The target is a lipocalin-like domain-containing protein from Lacinutrix, or possibly one domain of it: MKHQIKIILLILSCVTLFNCSSDDDSSENINSDNDFIGEWLRTDSTDSIQYKIVFTKQVLESDTRKIGYIISSVTYSTGEATSSLGDFNWTINNDILTLDDVVTTFQFLSNGEILLLPGFSEFEFVKQ

The starting design is a 68-residue minibinder: GKEYNFRAKLDKDGKLVEVSDANDAKLTYDEATKTLTQKIDDDYSFEFTFGKKDADGWRAAKVTLIEN

The predicted pose of the binder on its target:
Amino acid sequence: MKHQIKIILLILSCVTLFNCSSDDDSSENINSDNDFIGEWLRTDSTDSIQYKIVFTKQVLESDTRKIGYIISSVTYSTGEATSSLGDFNWTINNDILTLDDVVTTFQFLSNGEILLLPGFSEFEFVKQ
Amino acid sequence: GKEYNFRAKLDKDGKLVEVSDANDAKLTYDEATKTLTQKIDDDYSFEFTFGKKDADGWRAAKVTLIEN
Repeated sequence: MKHQIKIILLILSCVTLFNCSSDDDSSENINSDNDFIGEWLRTDSTDSIQYKIVFTKQVLESDTRKIGYIISSVTYSTGEATSSLGDFNWTINNDILTLDDVVTTFQFLSNGEILLLPGFSEFEFVKQ
Repeated sequence: GKEYNFRAKLDKDGKLVEVSDANDAKLTYDEATKTLTQKIDDDYSFEFTFGKKDADGWRAAKVTLIEN
């Protein structure tokens, strides 16, 4: 009887099947989205090379999905630094996270301080 | 997915001297705050803050999603 499958609301089709069905769904889906919100540092990052992913709850007017962004940066000993940001839209269905066209399962460890996205990255993410 | 690419140059004291885009074109930024704002839509922008946060701070941009 384990909780990961039951914590996540069933796929969107479940919503379409019962328009206005009772809200006796637990708050699991809301908690799932909220567990992602924030800034995450990829564990292979160093002082000079950082890779972060940020999930926000905001929805842009051009999309119905929430926005997030990935920040990549490199700082050189010369004093130069490069920064690259790529935004994405994200959704959660059961145990599947979709970031634009990338689909991955996810797992939270250490009371939500560590995030695994095996279909996206071989490295773990640490909540900042 | 939209991409934003910036290069920042800091002097030896960690002060911001220049910000440029991926084509090395120099960009104007707010000198008092060390920020550059990129509008996403009518409601939201990305705010990029450049330079060190403190002696051990980050050197590349800190990014914040802000409401217009």

The site is a set of target strands rich in serine and threonine. The binder's first strand pairs with the target backbone from Gly79 to Leu85, while its later strands cover target Tyr69, Ile71 and Leu85. All structures and effects on binding here are a prediction model's judgments, and none is measured. Mutations are always in the binder, and each mutant is compared with the parent sequence, the best design so far.

Problem: Arg7 rests on target Thr82, and Phe46 covers target Tyr69, Leu85 and Asp87. What do Arg7Lys and Phe46Val do?

Solution: Predicted affinity decreases sharply, and the model cannot place the binder reliably. Valine may be too small to cover the ring's patch, though the lysine could contribute.

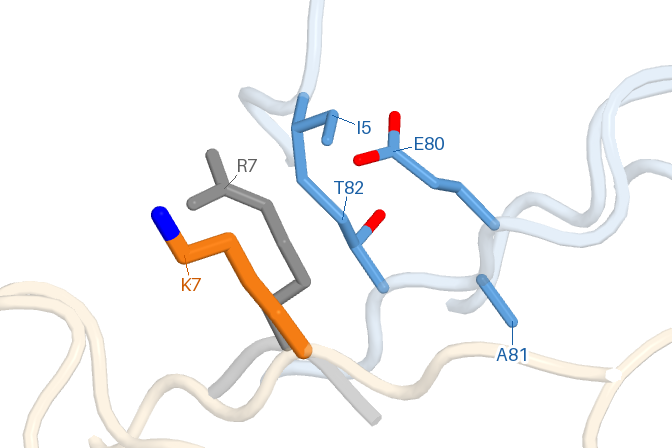
Arg7Lys near target Glu80 and Thr82, with the old side chain gray, the new one orange and target residues blue. Here and below, any dashes link polar atoms that lie close in one sampled model; only those that persist from model to model count as bonds in the text.

Problem: Tyr4, in the first strand, lies against target Leu85 and pairs with its backbone. How does Tyr4Leu fare?

Solution: The modelled interaction gets weaker. Leucine keeps both contacts, but the binder shifts and loses contacts with target Leu60 and Glu61, which may be the cost.

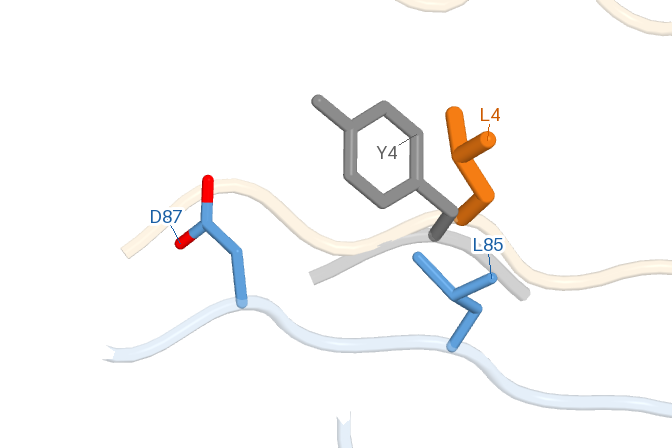
Tyr4Leu beside target Leu85 and Asp87.

Problem: Lys2 bonds through its backbone to target Asp87, Glu3 grazes target Leu85, and Asp41 hydrogen-bonds to the backbone of like-charged target Glu61. What about Lys2Thr, Glu3Leu and Asp41Lys?

Solution: This mutant comes out behind in the prediction. Thr2 keeps the backbone bonds and Leu3 stays peripheral. Lys41 finds no steady partner, so the charge reversal seems to sacrifice a contact without earning a salt bridge.

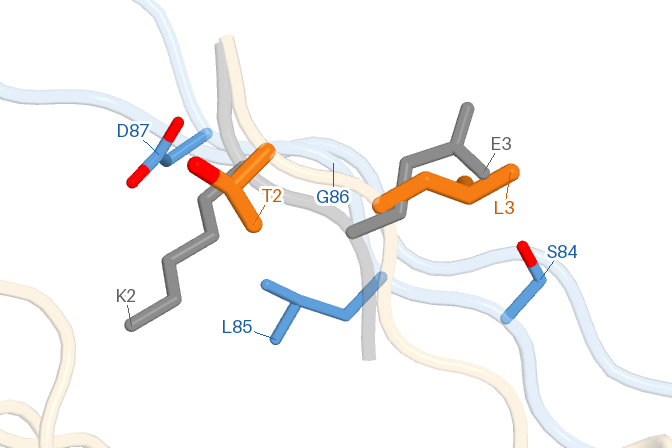
Lys2Thr and Glu3Leu along target Ser84 to Asp87.

Problem: Tyr4, Ala8 and Asp41 bond to the backbones of target Leu85, Ala81 and Glu61, respectively. What follows from Tyr4Leu, Ala8Asn and Asp41Arg?

Solution: Binding is far less likely, by the model, and no dependable pose emerges. Asparagine, a poor strand former, might disturb the pairing, but its effect is not isolated.

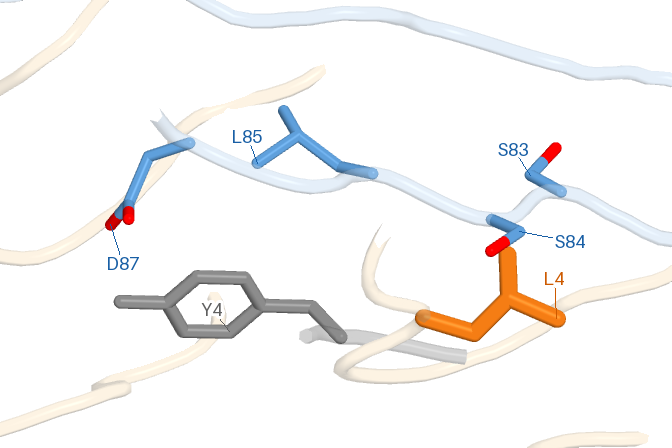
Tyr4Leu, overlaid on the parent's pose, near target Leu85 and Asp87.

Problem: In the fifth strand, Tyr44 hydrogen-bonds to target Gln58 and touches target Leu60, while Phe48 meets target Leu85. How do Tyr44Phe and Phe48Leu compare?

Solution: They are predicted to diminish binding. In a shifted pose, Phe44 lies against target Thr56, Gln58 and Tyr69, and Leu48 hardly reaches the target. Losing the hydroxyl at 44 and the ring at 48 may both matter.

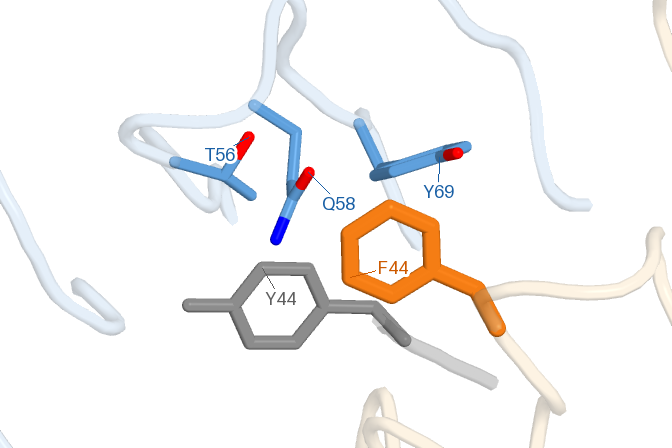
Tyr44Phe by target Thr56, Gln58 and Tyr69, with the parent overlaid on the new pose.

Problem: Tyr4, Phe46 and Val63 all touch target Leu85, and Val63 also meets target Tyr69 and Ile71. What happens with Tyr4Ser, Phe46Met and Val63Phe?

Solution: The modelled interaction gets much weaker, with no trustworthy pose. Reshaping three side chains around one hydrophobic patch probably spoils their fit.

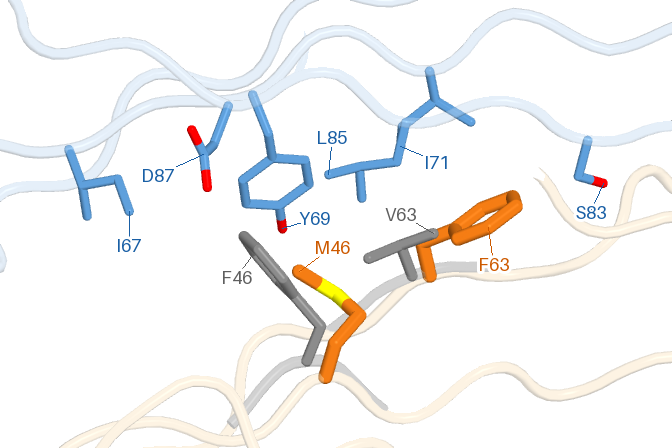
Val63Phe and Phe46Met, overlaid on the parent's pose, near target Tyr69, Ile71 and Leu85.

Problem: Phe46 covers target Tyr69 and Leu85, and Leu65, in the sixth strand, touches target Thr56 and Gln58. What do Phe46Gln and Leu65Met bring?

Solution: Predicted affinity falls steeply, and the binder's placement is uncertain. Polar glutamine is plausibly a poor cover for this patch, although methionine may share the blame.

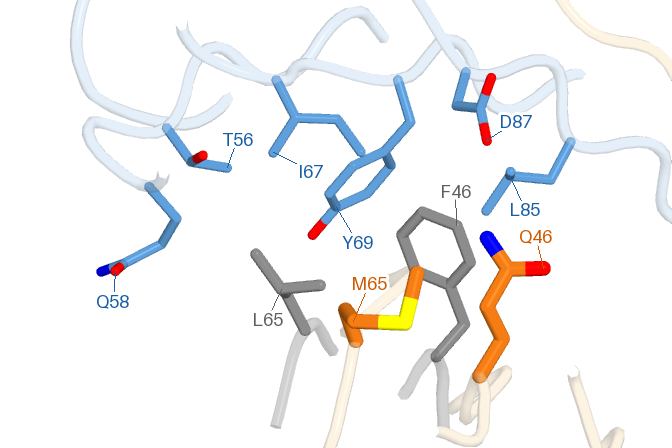
Phe46Gln and Leu65Met, overlaid on the parent's pose, near target Gln58, Tyr69 and Leu85.

Problem: Tyr4 leans on target Leu85, and Arg7 on target Thr82. How does the first strand take Tyr4Ile and Arg7Tyr?

Solution: The mutant lands far behind in the prediction. Both new residues generally suit strands, and without a reliable pose there are no contacts to explain the loss.

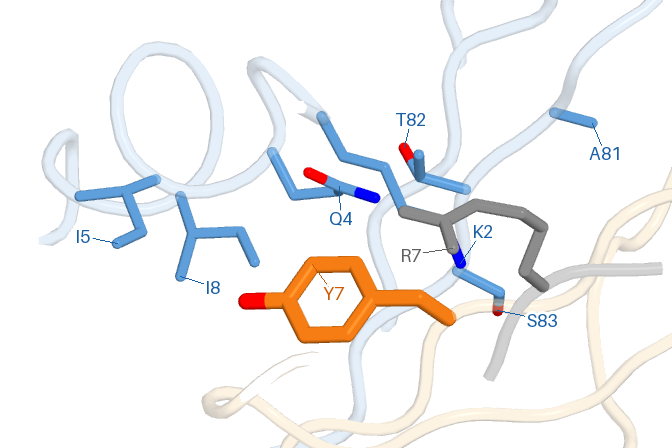
Arg7Tyr near target Ile5, Ala81, Thr82 and Ser83.

Problem: Tyr4 touches target Leu85, Tyr44 meets target Gln58 and Leu60, and the backbone of loop residue Ala61 bonds to target Ser83. What about Tyr4Leu, Tyr44Thr and Ala61Pro?

Solution: Predicted affinity increases, and all three mutations enter the parent sequence. The binder shifts: Leu4 keeps its backbone pairing, Thr44 bonds to target Gln58 and touches target Tyr69, and Pro61 rests on target Ser73. Since Tyr4Leu alone is unfavorable, the gain probably involves the compact threonine, the loop-stiffening proline or both.

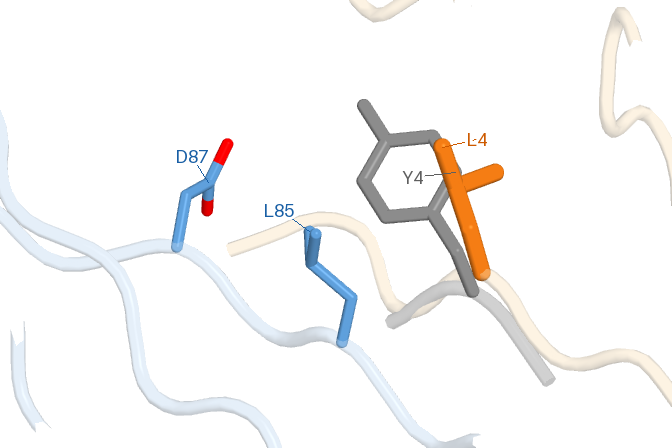
Tyr4Leu next to target Leu85 and Asp87.

Problem: Val63 now bonds to target Lys52 through its backbone. Does Val63Ser matter?

Solution: Predicted binding is about the same, so valine stays. Serine keeps the bond, which needs no particular side chain and may explain the tolerance.

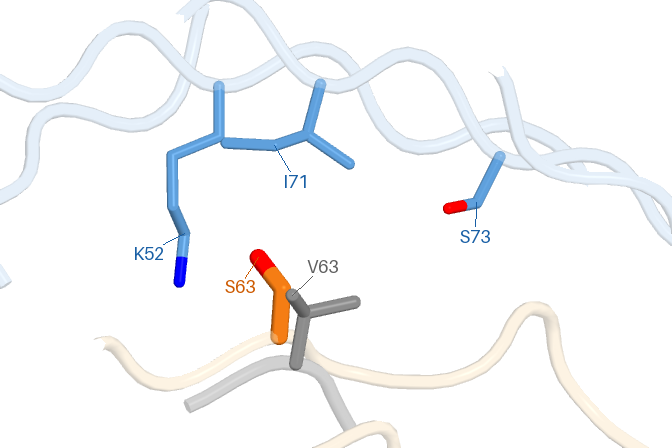
Val63Ser among target Lys52, Ile71 and Ser73.

Problem: Gln38 grazes target Leu85. In a binder loop, Trp58 covers target Thr75, Ser77 and Gly79, and Arg59 forms a salt bridge with target Asp47. What do Gln38Asp, Trp58Phe and Arg59Glu do?

Solution: They are predicted to diminish binding greatly. The pose shifts, Asp38 stays marginal, Phe58 touches only target Thr75, and the salt bridge disappears. Placing glutamate near an aspartate is a likely contributor.

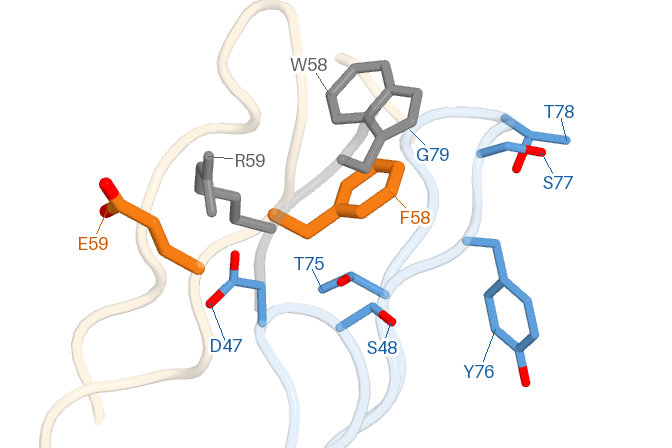
Trp58Phe and Arg59Glu near target Asp47, Thr75 and Ser77.

Problem: Asp21, in the second strand, has no lasting contact with the target. What comes of Asp21Pro?

Solution: The modelled interaction gets stronger, and Pro21 joins the parent sequence. It has no steady target contact either, but binder Lys2 leaves target Asp87 for target Ile70, Ser72 and Ser84. The effect seems indirect, perhaps through the binder's own shape.

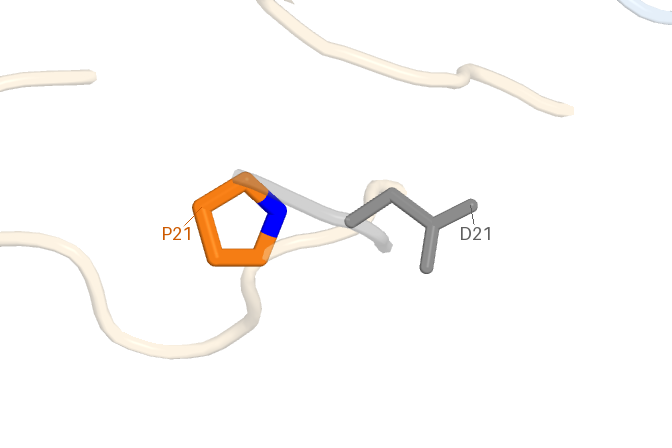
Asp21Pro, with the parent overlaid on the new pose and no target residue close enough to draw.

Problem: Arg7 and Arg59 form salt bridges with target Glu80 and Asp47, and Phe46 covers target Tyr69, Ile71 and Leu85. How do Arg7His, Phe46Trp and Arg59Glu fare?

Solution: By the model, this mutant is much less likely to bind. His7 hydrogen-bonds to target Glu80, Trp46 trades target Tyr69 for Ser83, and Glu59 only brushes target Asp47. Losing both salt bridges probably hurts, and the larger ring may too.

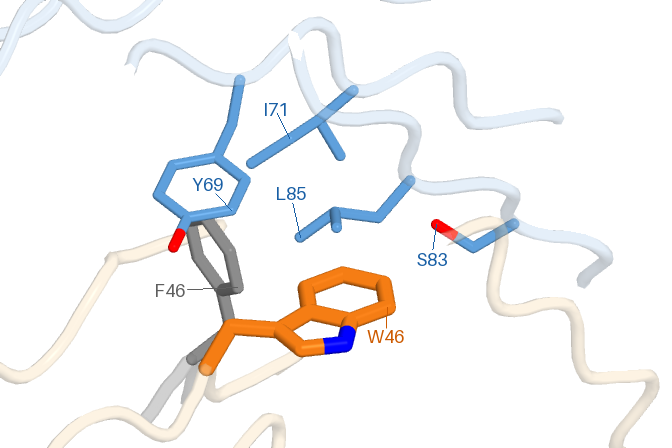
Phe46Trp among target Tyr69, Ile71, Ser83 and Leu85.

Problem: Trp58 lies on the target loop around Ser77, Thr64 skims target Glu39, and Leu65 contacts target Glu39 and Val54. What follows from Trp58Asn, Thr64Lys and Leu65Glu?

Solution: Predicted affinity drops a long way. The binder docks differently, with Asn58 at target Gln50, Glu65 at target Gln58 and Lys64 unengaged. Removing two hydrophobic side chains may unseat the earlier arrangement.

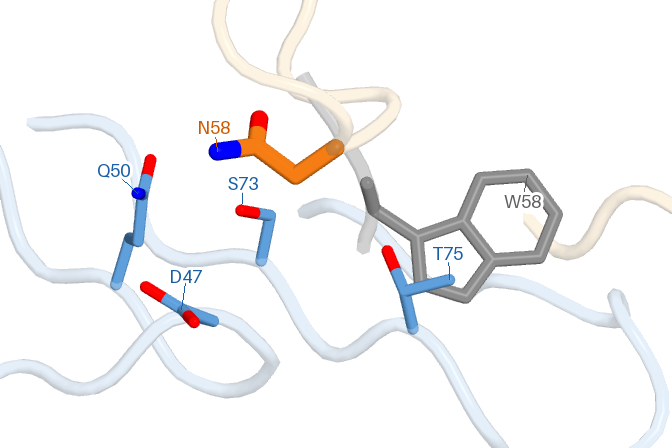
Trp58Asn near target Gln50 and Thr75, with the parent overlaid on the new pose.

Problem: Phe46 covers the hydrophobic patch, Phe50 touches target Ala81, and Ala60 fits against target Asp47 to Gln50. What happens with Phe46Lys, Phe50Trp and Ala60Ser?

Solution: The mutant comes out far behind in the prediction, without a convincing pose. Burying a charge at 46 would be costly, though crowding from the other two is also possible.

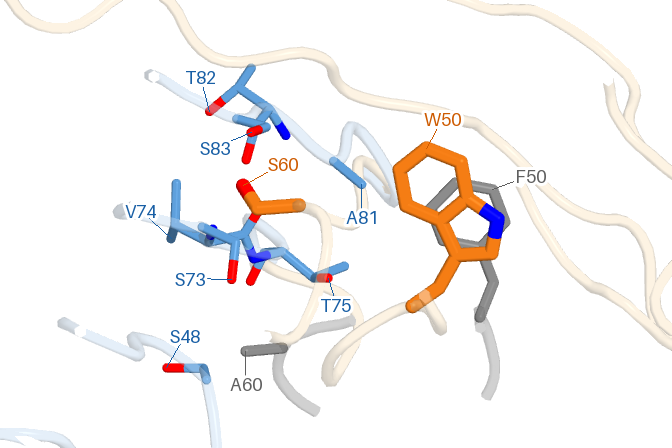
Ala60Ser and Phe50Trp, overlaid on the parent's pose, near target Ser48, Ser73 and Ala81.

Problem: Asn5 bonds to target Ser83 and touches target Ser84 and Leu85, while Val63 meets target Lys52 and Ile71. What do Asn5Ala and Val63Ser do?

Solution: The pair is predicted to boost binding, and both enter the parent sequence. Ala5 keeps just the backbone pairing, and Ser63 adds a side-chain hydrogen bond to target Lys52. Val63Ser alone is neutral in an earlier parent, so the gain may come from alanine, or from serine in its new setting.

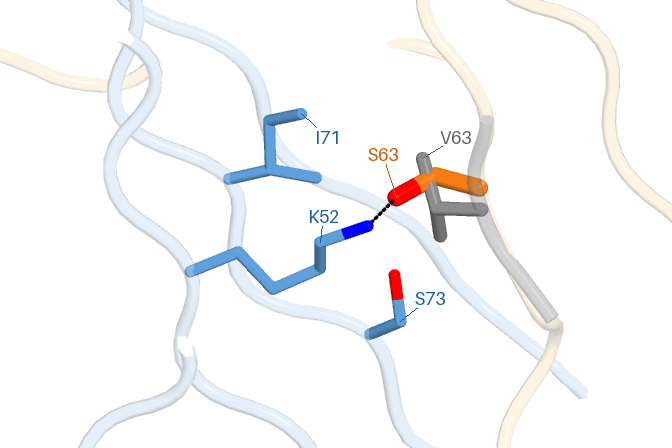
Val63Ser beside target Lys52, Ile71 and Ser73.

Problem: Phe6 lies on target Thr82 and Ser83, and Pro61 on target Ser73, Val74 and Ala81. How about Phe6Tyr and Pro61Asn?

Solution: The modelled interaction weakens greatly. Tyr6 still pairs with target Ser83 but loses target Thr82, and Asn61 merely grazes target Gln50. Proline's packing and rigidity may be missed, though the added hydroxyl cannot be cleared.

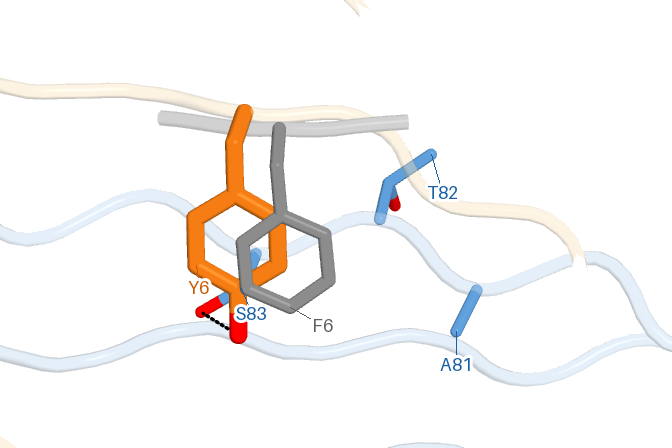
Phe6Tyr along target Ala81, Thr82 and Ser83.

Problem: Phe48 touches target Ser83, Arg59 pairs with target Asp47, and Glu67 hydrogen-bonds to target Gln58. What comes of Phe48His, Arg59Asn and Glu67Leu?

Solution: There is a large decrease in predicted affinity. In a shifted pose, His48 bonds to target Thr75, Leu67 touches target Thr56, and Asn59 has no stable partner. The new contacts apparently cannot replace the lost polar ones.

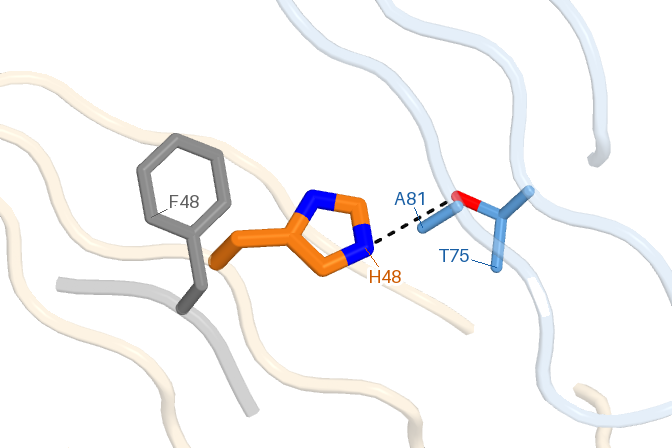
Phe48His near target Thr75 and Ala81, with the parent overlaid on the new pose.

Problem: Trp58 covers target Thr75, Ser77 and Gly79 and bonds to the backbone of target Tyr76 and Ser77. What does Trp58Tyr do?

Solution: The prediction is essentially unchanged, and tryptophan stays. Tyrosine covers the same residues without those hydrogen bonds, suggesting that aromatic coverage matters more.

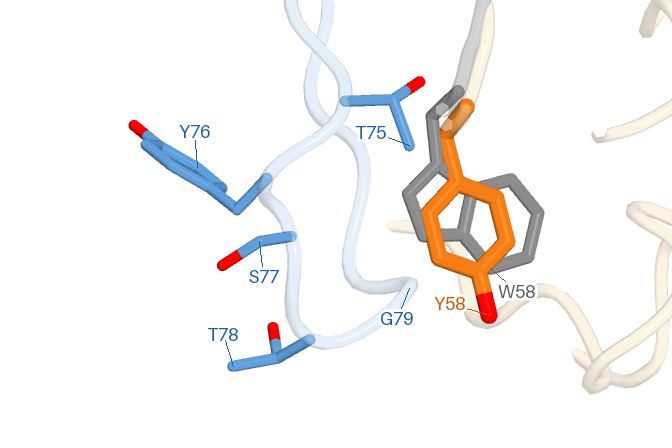
Trp58Tyr beside target Thr75 to Gly79.

The best design carries Tyr4Leu, Asn5Ala, Asp21Pro, Tyr44Thr, Ala61Pro and Val63Ser. It comes out far ahead of the start in the prediction, with a confidently modelled interface.

Its sequence is: GKELAFRAKLDKDGKLVEVSPANDAKLTYDEATKTLTQKIDDDTSFEFTFGKKDADGWRAPKSTLIEN

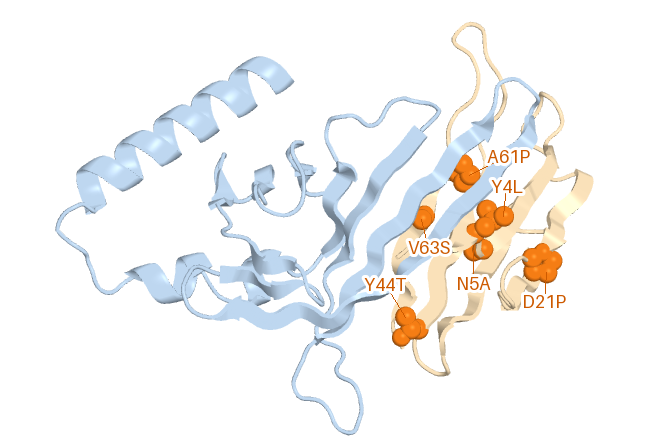
The final complex, with the target pale blue, the binder pale orange and side chains that differ from the start as orange spheres.

Against this target, the predictions favor a binder strand that pairs with target Gly79 to Leu85, here through the backbones of Glu3, Ala5, Phe6, Ala8 and Leu10. Beside it they favor phenylalanine at binder position 46, over target Tyr69, Ile71 and Leu85, with binder Phe6, Phe48 and Phe50 lining the paired target strand. The binder's loop does best with tryptophan or tyrosine at 58, arginine at 59 facing target Asp47, and compact alanine and proline at 60 and 61. Binder Thr44 and Glu67 supply hydrogen bonds to target Gln58, and binder Ser63 to target Lys52, while proline at binder position 21 helps from outside the interface.

The predictions disfavor polar or resized side chains at 46, loss of the positive charge at 59, and small polar or acidic replacements for the hydrophobic residues at 58 and 65. Each of these warnings comes from mutants with several mutations, so the share owed to any one position remains an inference.